The site on this target, a VOC domain-containing protein from unclassified Gemmatimonadota, poses a mixed chemical problem. Charged side chains such as arginine and aspartate lie beside a strand with aromatic rings and exposed backbone. A binder has to cover the greasy parts while finding partners for any polar groups it takes out of water.

The target sequence is: MITQLGNVTVVVRDLDKALKFYRDTLGLRLAFYDKENDWLCFDTGPCALSLTVPWNKRAKKLVGVRTGVSFSVVDVKATYQRLKKKKVKFHLAPRKERWGGRVANFEDPDGNQFFLLQMPSDFRK

The starting binder is an antibody Fv: VH: QVQLQQSGAELVKPGASVKLSCKASGYTFTSFHMNWVRQRPEQGLEWIGWIYPKFGFIQYNEKFKGKATLTTDTSSSTAYMQLSRLTSEDSAVYFCARDSLQQVLAYWGQGTLVTVSA VL: DIVMTQSPATLSVTPGDRVSLSCRASQSVRNYLHWYQQKSHESPRLLIKYATTLESGIPSRFSGSGSGSDFTLSINSVEPEDVGVYYCQNTYTTRATFGAGTKLELK

Co-folded model of the target and the binder:
Amino acid sequence: MITQLGNVTVVVRDLDKALKFYRDTLGLRLAFYDKENDWLCFDTGPCALSLTVPWNKRAKKLVGVRTGVSFSVVDVKATYQRLKKKKVKFHLAPRKERWGGRVANFEDPDGNQFFLLQMPSDFRK
Amino acid sequence: QVQLQQSGAELVKPGASVKLSCKASGYTFTSFHMNWVRQRPEQGLEWIGWIYPKFGFIQYNEKFKGKATLTTDTSSSTAYMQLSRLTSEDSAVYFCARDSLQQVLAYWGQGTLVTVSA
Amino acid sequence: DIVMTQSPATLSVTPGDRVSLSCRASQSVRNYLHWYQQKSHESPRLLIKYATTLESGIPSRFSGSGSGSDFTLSINSVEPEDVGVYYCQNTYTTRATFGAGTKLELK
Repeated sequence: MITQLGNVTVVVRDLDKALKFYRDTLGLRLAFYDKENDWLCFDTGPCALSLTVPWNKRAKKLVGVRTGVSFSVVDVKATYQRLKKKKVKFHLAPRKERWGGRVANFEDPDGNQFFLLQMPSDFRK
Repeated sequence: QVQLQQSGAELVKPGASVKLSCKASGYTFTSFHMNWVRQRPEQGLEWIGWIYPKFGFIQYNEKFKGKATLTTDTSSSTAYMQLSRLTSEDSAVYFCARDSLQQVLAYWGQGTLVTVSA
Repeated sequence: DIVMTQSPATLSVTPGDRVSLSCRASQSVRNYLHWYQQKSHESPRLLIKYATTLESGIPSRFSGSGSGSDFTLSINSVEPEDVGVYYCQNTYTTRATFGAGTKLELK
């Protein structure tokens, strides 16, 4: 029986270089780095975020994609400005969506894209 | 204020097992690594392993695989380390230590002395 | 695992001396290198994190330098209370490793 979404995996070119971005720049908490098996895992809440490297030639196409992953934030404008100061590349600056949420879009050093998502305050009740 | 309170000194015979405890307070117990460190008399610090309770991850120093077993009880915010098949070489002070956000061991327990004697 | 090598093993000093303690990693750990002090009969205490950042409450006579695989802890004017053992530790991965320590003692 499926119980929950356990983790989402993003493919990067090099785990050591990616770790600098996700741990130091984004501030994600590293929970486990298994260098022997080419993966690492961040504690991002109930669902973890994992990184790995391509395991074959076809898997190289998974690098630099729109991952569909959203990181929830309390204040997307403040987060955007903080990450811009750290030279993070944004494809979309913060904007309000029709349903009331605010989003921004950024990429990691390999071009993998993520959203920052701020839910409307009354929606989170 | 993070506090780590370790169980009291243990005097045990060779071949026995002992279970040490480390009760944590002042933080979200499941969202940090709880590390264990051994210090034998007049020796340096040896990292034994850690447990990350939220995901059930455990990582051991290979030297201690089979010797140490790490567990937690999240309802009591307590980490445990069982040491098995004790010998005189296991006589040491054992510390628990919680990492900071970036895996730096910023918070240490007071240590538990384990003495193994025939 | 990354091996951390500390030197010297023992350093005998006179109060007021400027001293430097060395830590070398077997491969680059960038700045994920931390320094701890352990006084007799005490738990270790964090002094410096990320090679150069002084932990809150630590006297300014302590400083750290280096990156990659070569690191130095400096005490610009040793005080008698600085007697103890100093350990470096890497956290480049989740497998922590300590150096063997440098004992600082008074002449």

Numbering runs sequentially along each chain, with no antibody scheme. All structures and changes in binding here are computed, and none has been checked by experiment. Each variant is compared with the parent, meaning the best design so far.

After Q to W at heavy-chain position 103, how well does the binder bind? Far less well, by prediction. Q103, in CDR-H3, has no steady contact with the target, yet with tryptophan there the binder finds no reliable pose. Lost contacts cannot explain this, though the bulky ring may disturb the loop. The replacement is dropped.

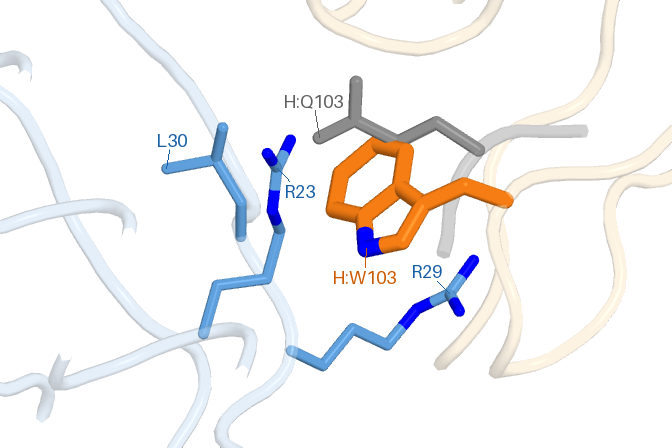
Q to W at heavy-chain position 103 is shown with the target's R23, R29 and L30, with the old side chain gray, the new one orange and the target blue. These views use one predicted model apiece and draw its polar contacts as dashes; the text goes by what most predictions agree on, which may be fewer bonds.

Are Y to F at heavy-chain position 52 and F to K at heavy-chain position 57, made together, favourable or unfavourable? Strongly unfavourable, the prediction says. In the parent's CDR-H2, Y52 rests against the target's R29, A31 and D43 and hydrogen-bonds to D43, while F57 covers the target's A31, F32, W39 and C41. The variant removes a hydroxyl and puts a charge where a nonpolar patch was covered. Either could be costly, but no trustworthy pose emerges and the blame cannot be divided. Neither is kept.

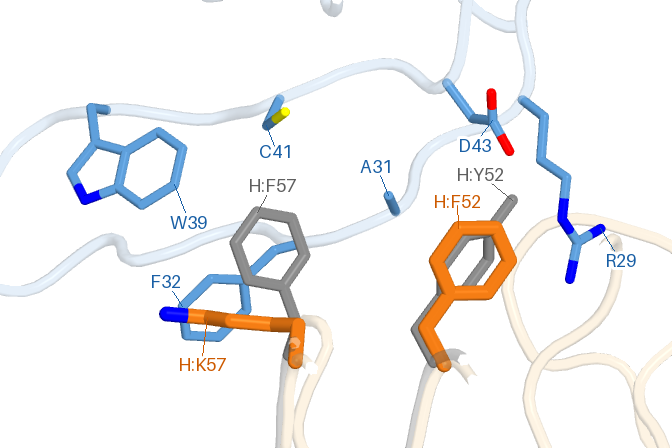
Y to F at heavy-chain position 52 and F to K at 57 are laid onto the parent's pose, with the target's R29, A31, F32, W39, C41 and D43.

Does Q to L at heavy-chain position 102 help or harm binding? It is predicted to harm it badly. Q102 in CDR-H3 lies against the target's R23, and the leucine variant cannot be placed with confidence. A polar amide may suit this charged neighbourhood better than a hydrocarbon does. The parent stands.

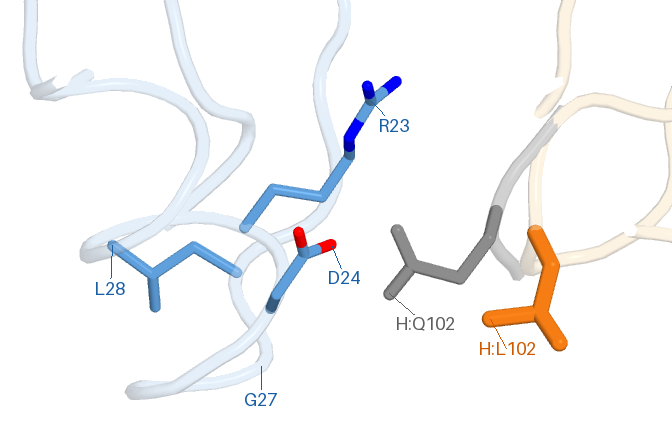
Q to L at heavy-chain position 102 is shown with the target's R23, D24, G27 and L28.

After L to K at heavy-chain position 101, does the binder hold the target more or less avidly? More avidly, the prediction suggests. L101 in CDR-H3 only grazes the target's R29, and the lysine makes no lasting contact, so the contacts do not explain the gain. Lysine may simply be more comfortable facing water. This variant becomes the parent.

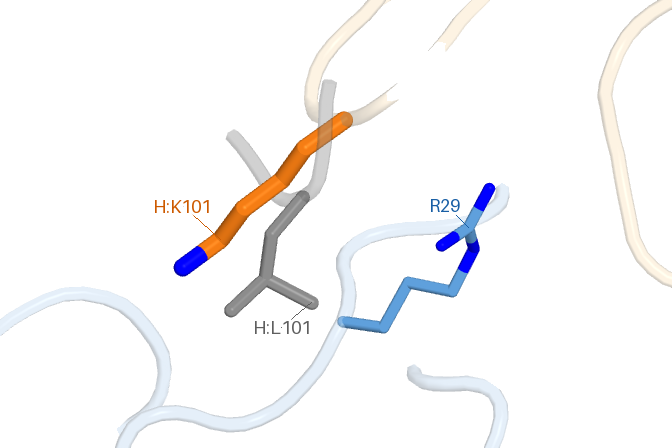
L to K at heavy-chain position 101 is shown with the target's R29.

Does binding improve with S to D at heavy-chain position 31 and T to W at light-chain position 94? No, predicted binding declines steeply. In CDR-H1, D31 keeps the serine's backbone hydrogen bond to the target's R29 and adds a salt bridge to it, but sits near the like-charged target D43. In CDR-L3, T94 touches the target's L30 and F32 and hydrogen-bonds to the backbone of its Y33. Tryptophan spreads across target residues L30 to Y33 but loses that bond.

Heavy-chain Q59 also loses its bond to the same backbone, heavy-chain F57 leaves the target's A31, and light-chain R30 loses a salt bridge with the target's D24. The large ring may displace its neighbours, though this pair cannot isolate a cause. The variant is set aside.

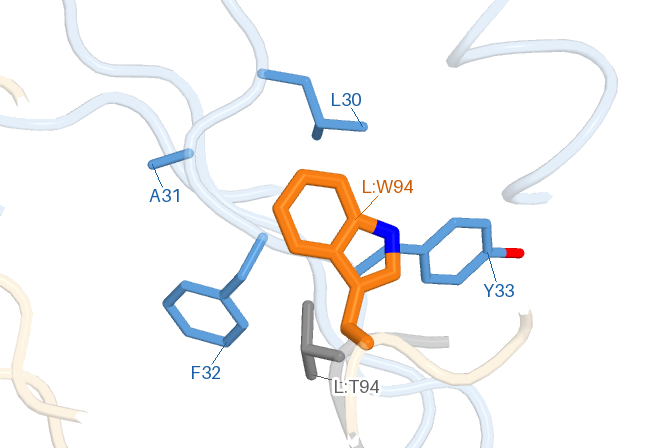
T to W at light-chain position 94 is shown with the target's L30, A31, F32 and Y33, the parent laid onto the new pose.

Does T to V at light-chain position 94 retain, exceed or fall short of the parent's binding? It falls short in the prediction. Valine has nearly the shape of threonine but no hydroxyl. The bond to the backbone of the target's Y33 disappears, as does the packing on its L30 and F32, leaving only a brush with Y33. Heavy-chain F55 gains contact with the target's A31, but several other contacts loosen. The hydroxyl probably anchors this loop, and threonine stays.

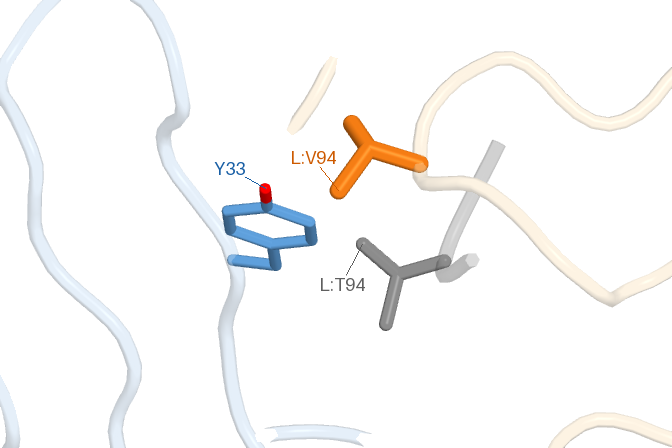
T to V at light-chain position 94 is shown with the target's Y33, the parent laid onto the new pose.

How well does the binder bind after Y to L at light-chain position 92? Probably about as well as before, going by the prediction. This CDR-L3 residue hydrogen-bonds to the target's R23 through its own backbone, which leucine does equally well. The ring appears dispensable, but with nothing gained the parent keeps it.

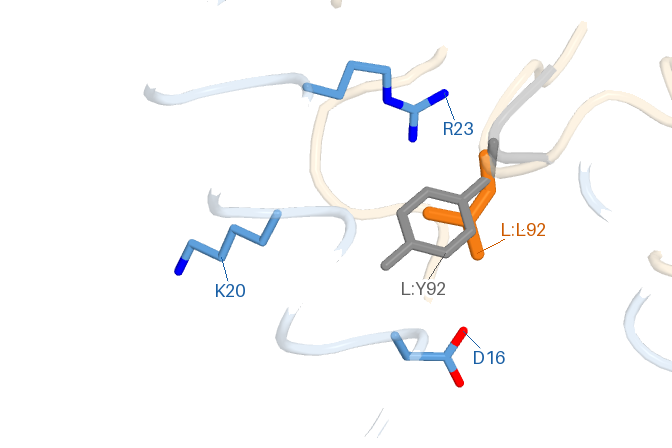
Y to L at light-chain position 92 is shown with the target's D16, K20 and R23.

Is S to D at heavy-chain position 31, together with T to Y at light-chain position 93, favourable or unfavourable? Favourable, as computed. T93 in CDR-L3 touches only the target's Y33. Tyrosine keeps that contact and reaches a target helix, lying against L19 and D16 and hydrogen-bonding to D16. Heavy-chain D31 merely keeps the backbone bond to the target's R29.

Elsewhere, heavy-chain Y52 settles against the target's R29 and light-chain R30 against its D24, while heavy-chain Y52 and F57 leave its A31. The tyrosine's reach is a plausible source of the gain, but neither replacement is tested alone. Both enter the parent.

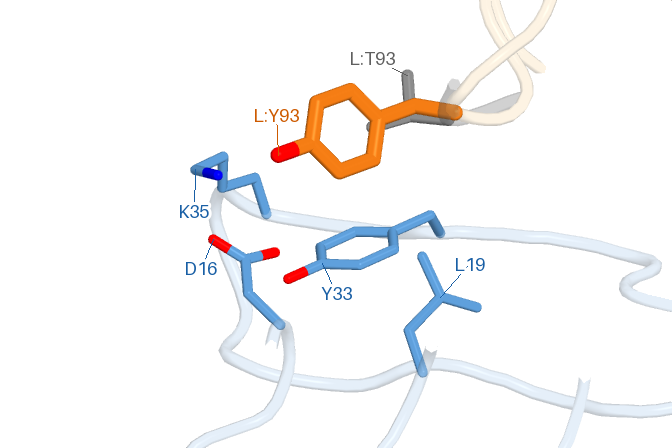
T to Y at light-chain position 93 is shown with the target's D16, L19, Y33 and K35.

Does Y to E at heavy-chain position 52 help or harm? It harms predicted binding. Y52 now packs against and hydrogen-bonds to both R29 and D43 of the target. Glutamate holds neither, and heavy-chain K54 also stops packing against D43. An acid might seem a good partner for arginine, but the neighbouring aspartate probably repels it, whereas neutral tyrosine can serve both. Y52 remains.

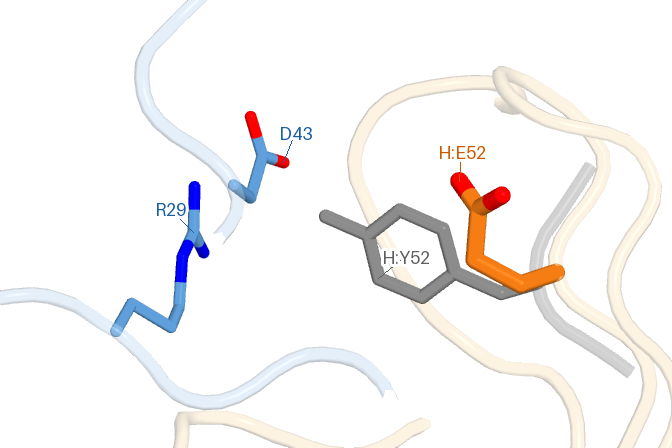
Y to E at heavy-chain position 52 is shown with the target's R29 and D43.

With R to S at light-chain position 30, does the binder bind more or less avidly? More avidly, it seems from the prediction. R30 in CDR-L1 lies against the target's D24 and forms a salt bridge with it, while serine makes no steady contact. The contacts alone do not account for this. In the starting design R30 lies close to the target's K20 and R23, so removing its charge may relieve repulsion. Serine is carried forward.

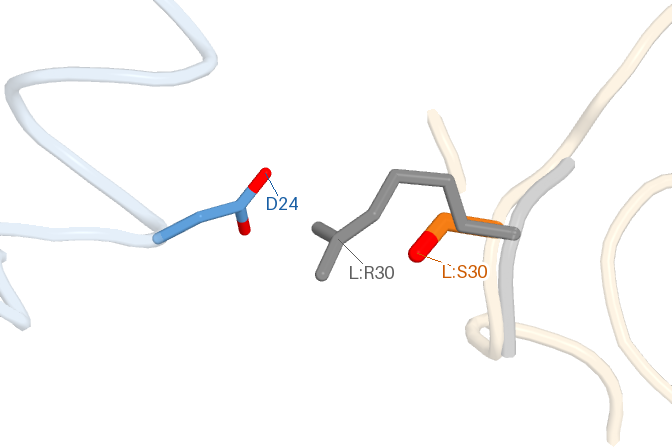
R to S at light-chain position 30 is shown with the target's D24.

Has binding improved with H to L at heavy-chain position 33? No, it is predicted to decline sharply. H33 in CDR-H1 sits on the target's A31 and hydrogen-bonds to its backbone. Leucine cannot make that bond and only skims the target's R29. Heavy-chain Y52 stops packing against R29, although light-chain Y93 picks up the target's K35. The strand's backbone apparently needs a polar partner here, and histidine stays.

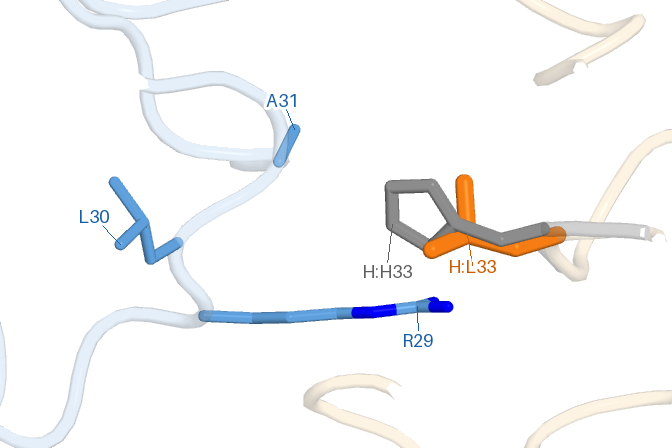
H to L at heavy-chain position 33 is shown with the target's R29, L30 and A31.

Does the variant with F to N at heavy-chain position 55 and Y to V at light-chain position 93 retain, exceed or fall short of the parent's binding? It falls far short in the prediction. In the parent, F55 of CDR-H2 covers the target's D43 and A48, and Y93 spans the target's D16, L19 and Y33. Both rings give way to small side chains, and no dependable pose results. Lost packing is a likely cause, though the share of each is unknown. Both rings stay.

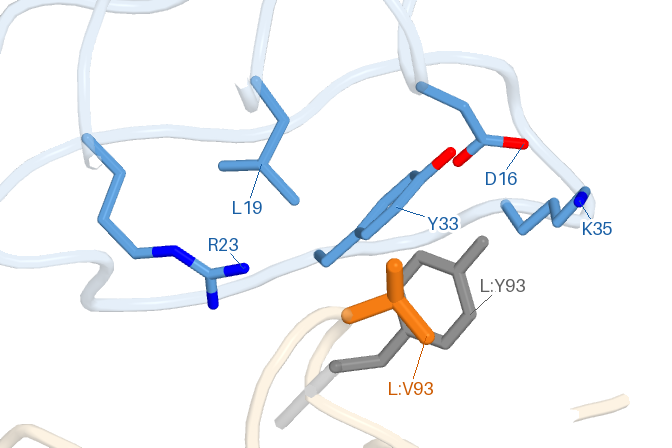
Y to V at light-chain position 93 is shown with the target's D16, L19, R23, Y33 and K35.

After T to L at light-chain position 91 and T to S at light-chain position 94, how well does the binder bind? Probably less well, the prediction indicates. CDR-L3 position 91 hardly reaches the target's R23 with either side chain. S94 keeps the bond to the backbone of the target's Y33 and the contact with its L30, but loses its F32. Heavy-chain Q103 gains a hydrogen bond to the target's R23, while heavy-chain D31 comes near the like-charged target D43. Threonine's methyl group may matter as well as its hydroxyl, although L91 could also be responsible. The parent is unchanged.

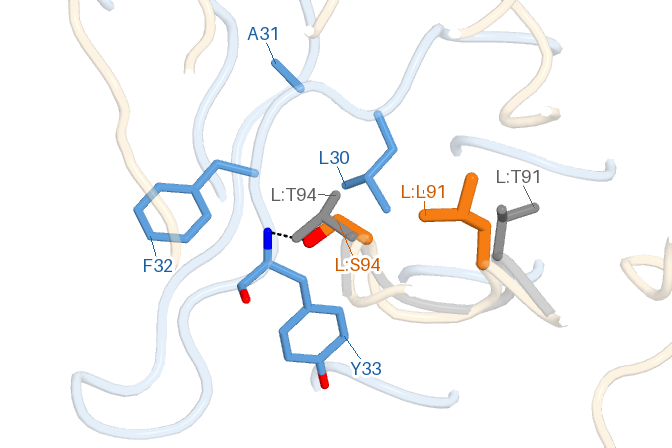
T to S at light-chain position 94 and T to L at 91 are shown with the target's L30, A31, F32 and Y33.

Are F to M at heavy-chain position 57 and S to G at heavy-chain position 100 favourable or unfavourable together? Neither; the pair looks neutral in the prediction. Methionine covers the target's F32, W39 and C41 as phenylalanine does, suggesting that this patch needs nonpolar bulk more than a ring. CDR-H3 position 100 is only in glancing contact with the target's R29 either way. The pair is not adopted.

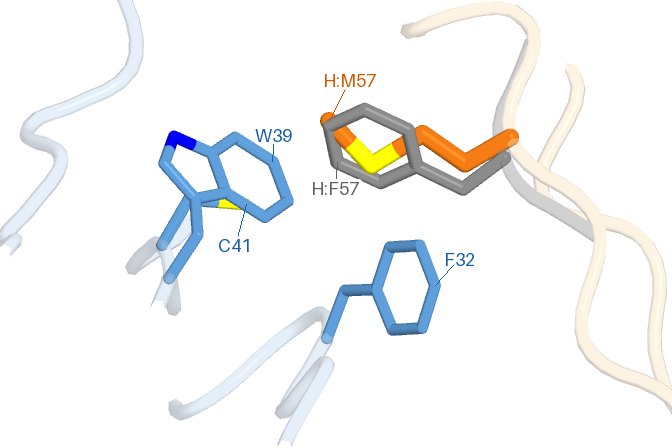
F to M at heavy-chain position 57 is shown with the target's F32, W39 and C41.

The best design overall carries S to D at heavy-chain position 31, L to K at heavy-chain position 101, R to S at light-chain position 30 and T to Y at light-chain position 93. It is predicted to bind far better than the start, with a confidently modelled interface.

Its sequence is: VH: QVQLQQSGAELVKPGASVKLSCKASGYTFTDFHMNWVRQRPEQGLEWIGWIYPKFGFIQYNEKFKGKATLTTDTSSSTAYMQLSRLTSEDSAVYFCARDSKQQVLAYWGQGTLVTVSA VL: DIVMTQSPATLSVTPGDRVSLSCRASQSVSNYLHWYQQKSHESPRLLIKYATTLESGIPSRFSGSGSGSDFTLSINSVEPEDVGVYYCQNTYYTRATFGAGTKLELK

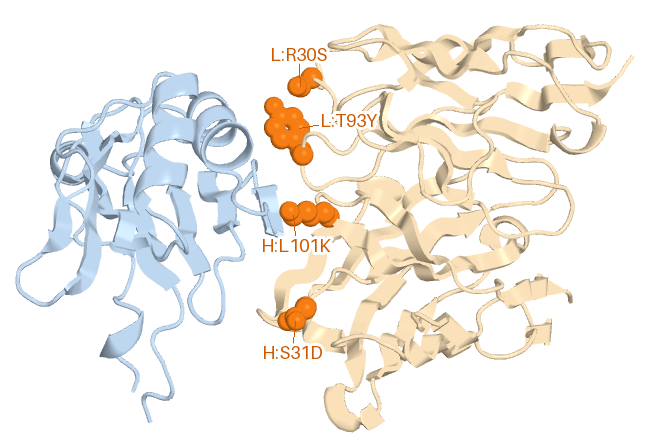
The final complex is shown with the target pale blue, the binder pale orange and the side chains that differ from the start as orange spheres.

What, then, does this target want? The predictions favor side chains that pack and hydrogen-bond at once. Along the target's strand, these are heavy-chain H33 at A31 and light-chain T94 at L30, F32 and Y33. Heavy-chain Y52 links the target's R29 and D43, which also form salt bridges with heavy-chain D99 and K54, respectively. Light-chain Y93 reaches the target's D16 and L19, and light-chain Y32 holds its R23 and D24. Nonpolar bulk at heavy-chain positions 55 and 57 covers the target's A48 and its F32, W39 and C41.

At the margins, the predictions favor serine at light-chain position 30, lysine at heavy-chain position 101 and glutamine at heavy-chain positions 102 and 103. They argue against removing hydrogen-bonding groups along the target's strand, putting an acid at heavy-chain position 52, or placing leucine at heavy-chain position 102 or tryptophan at 103.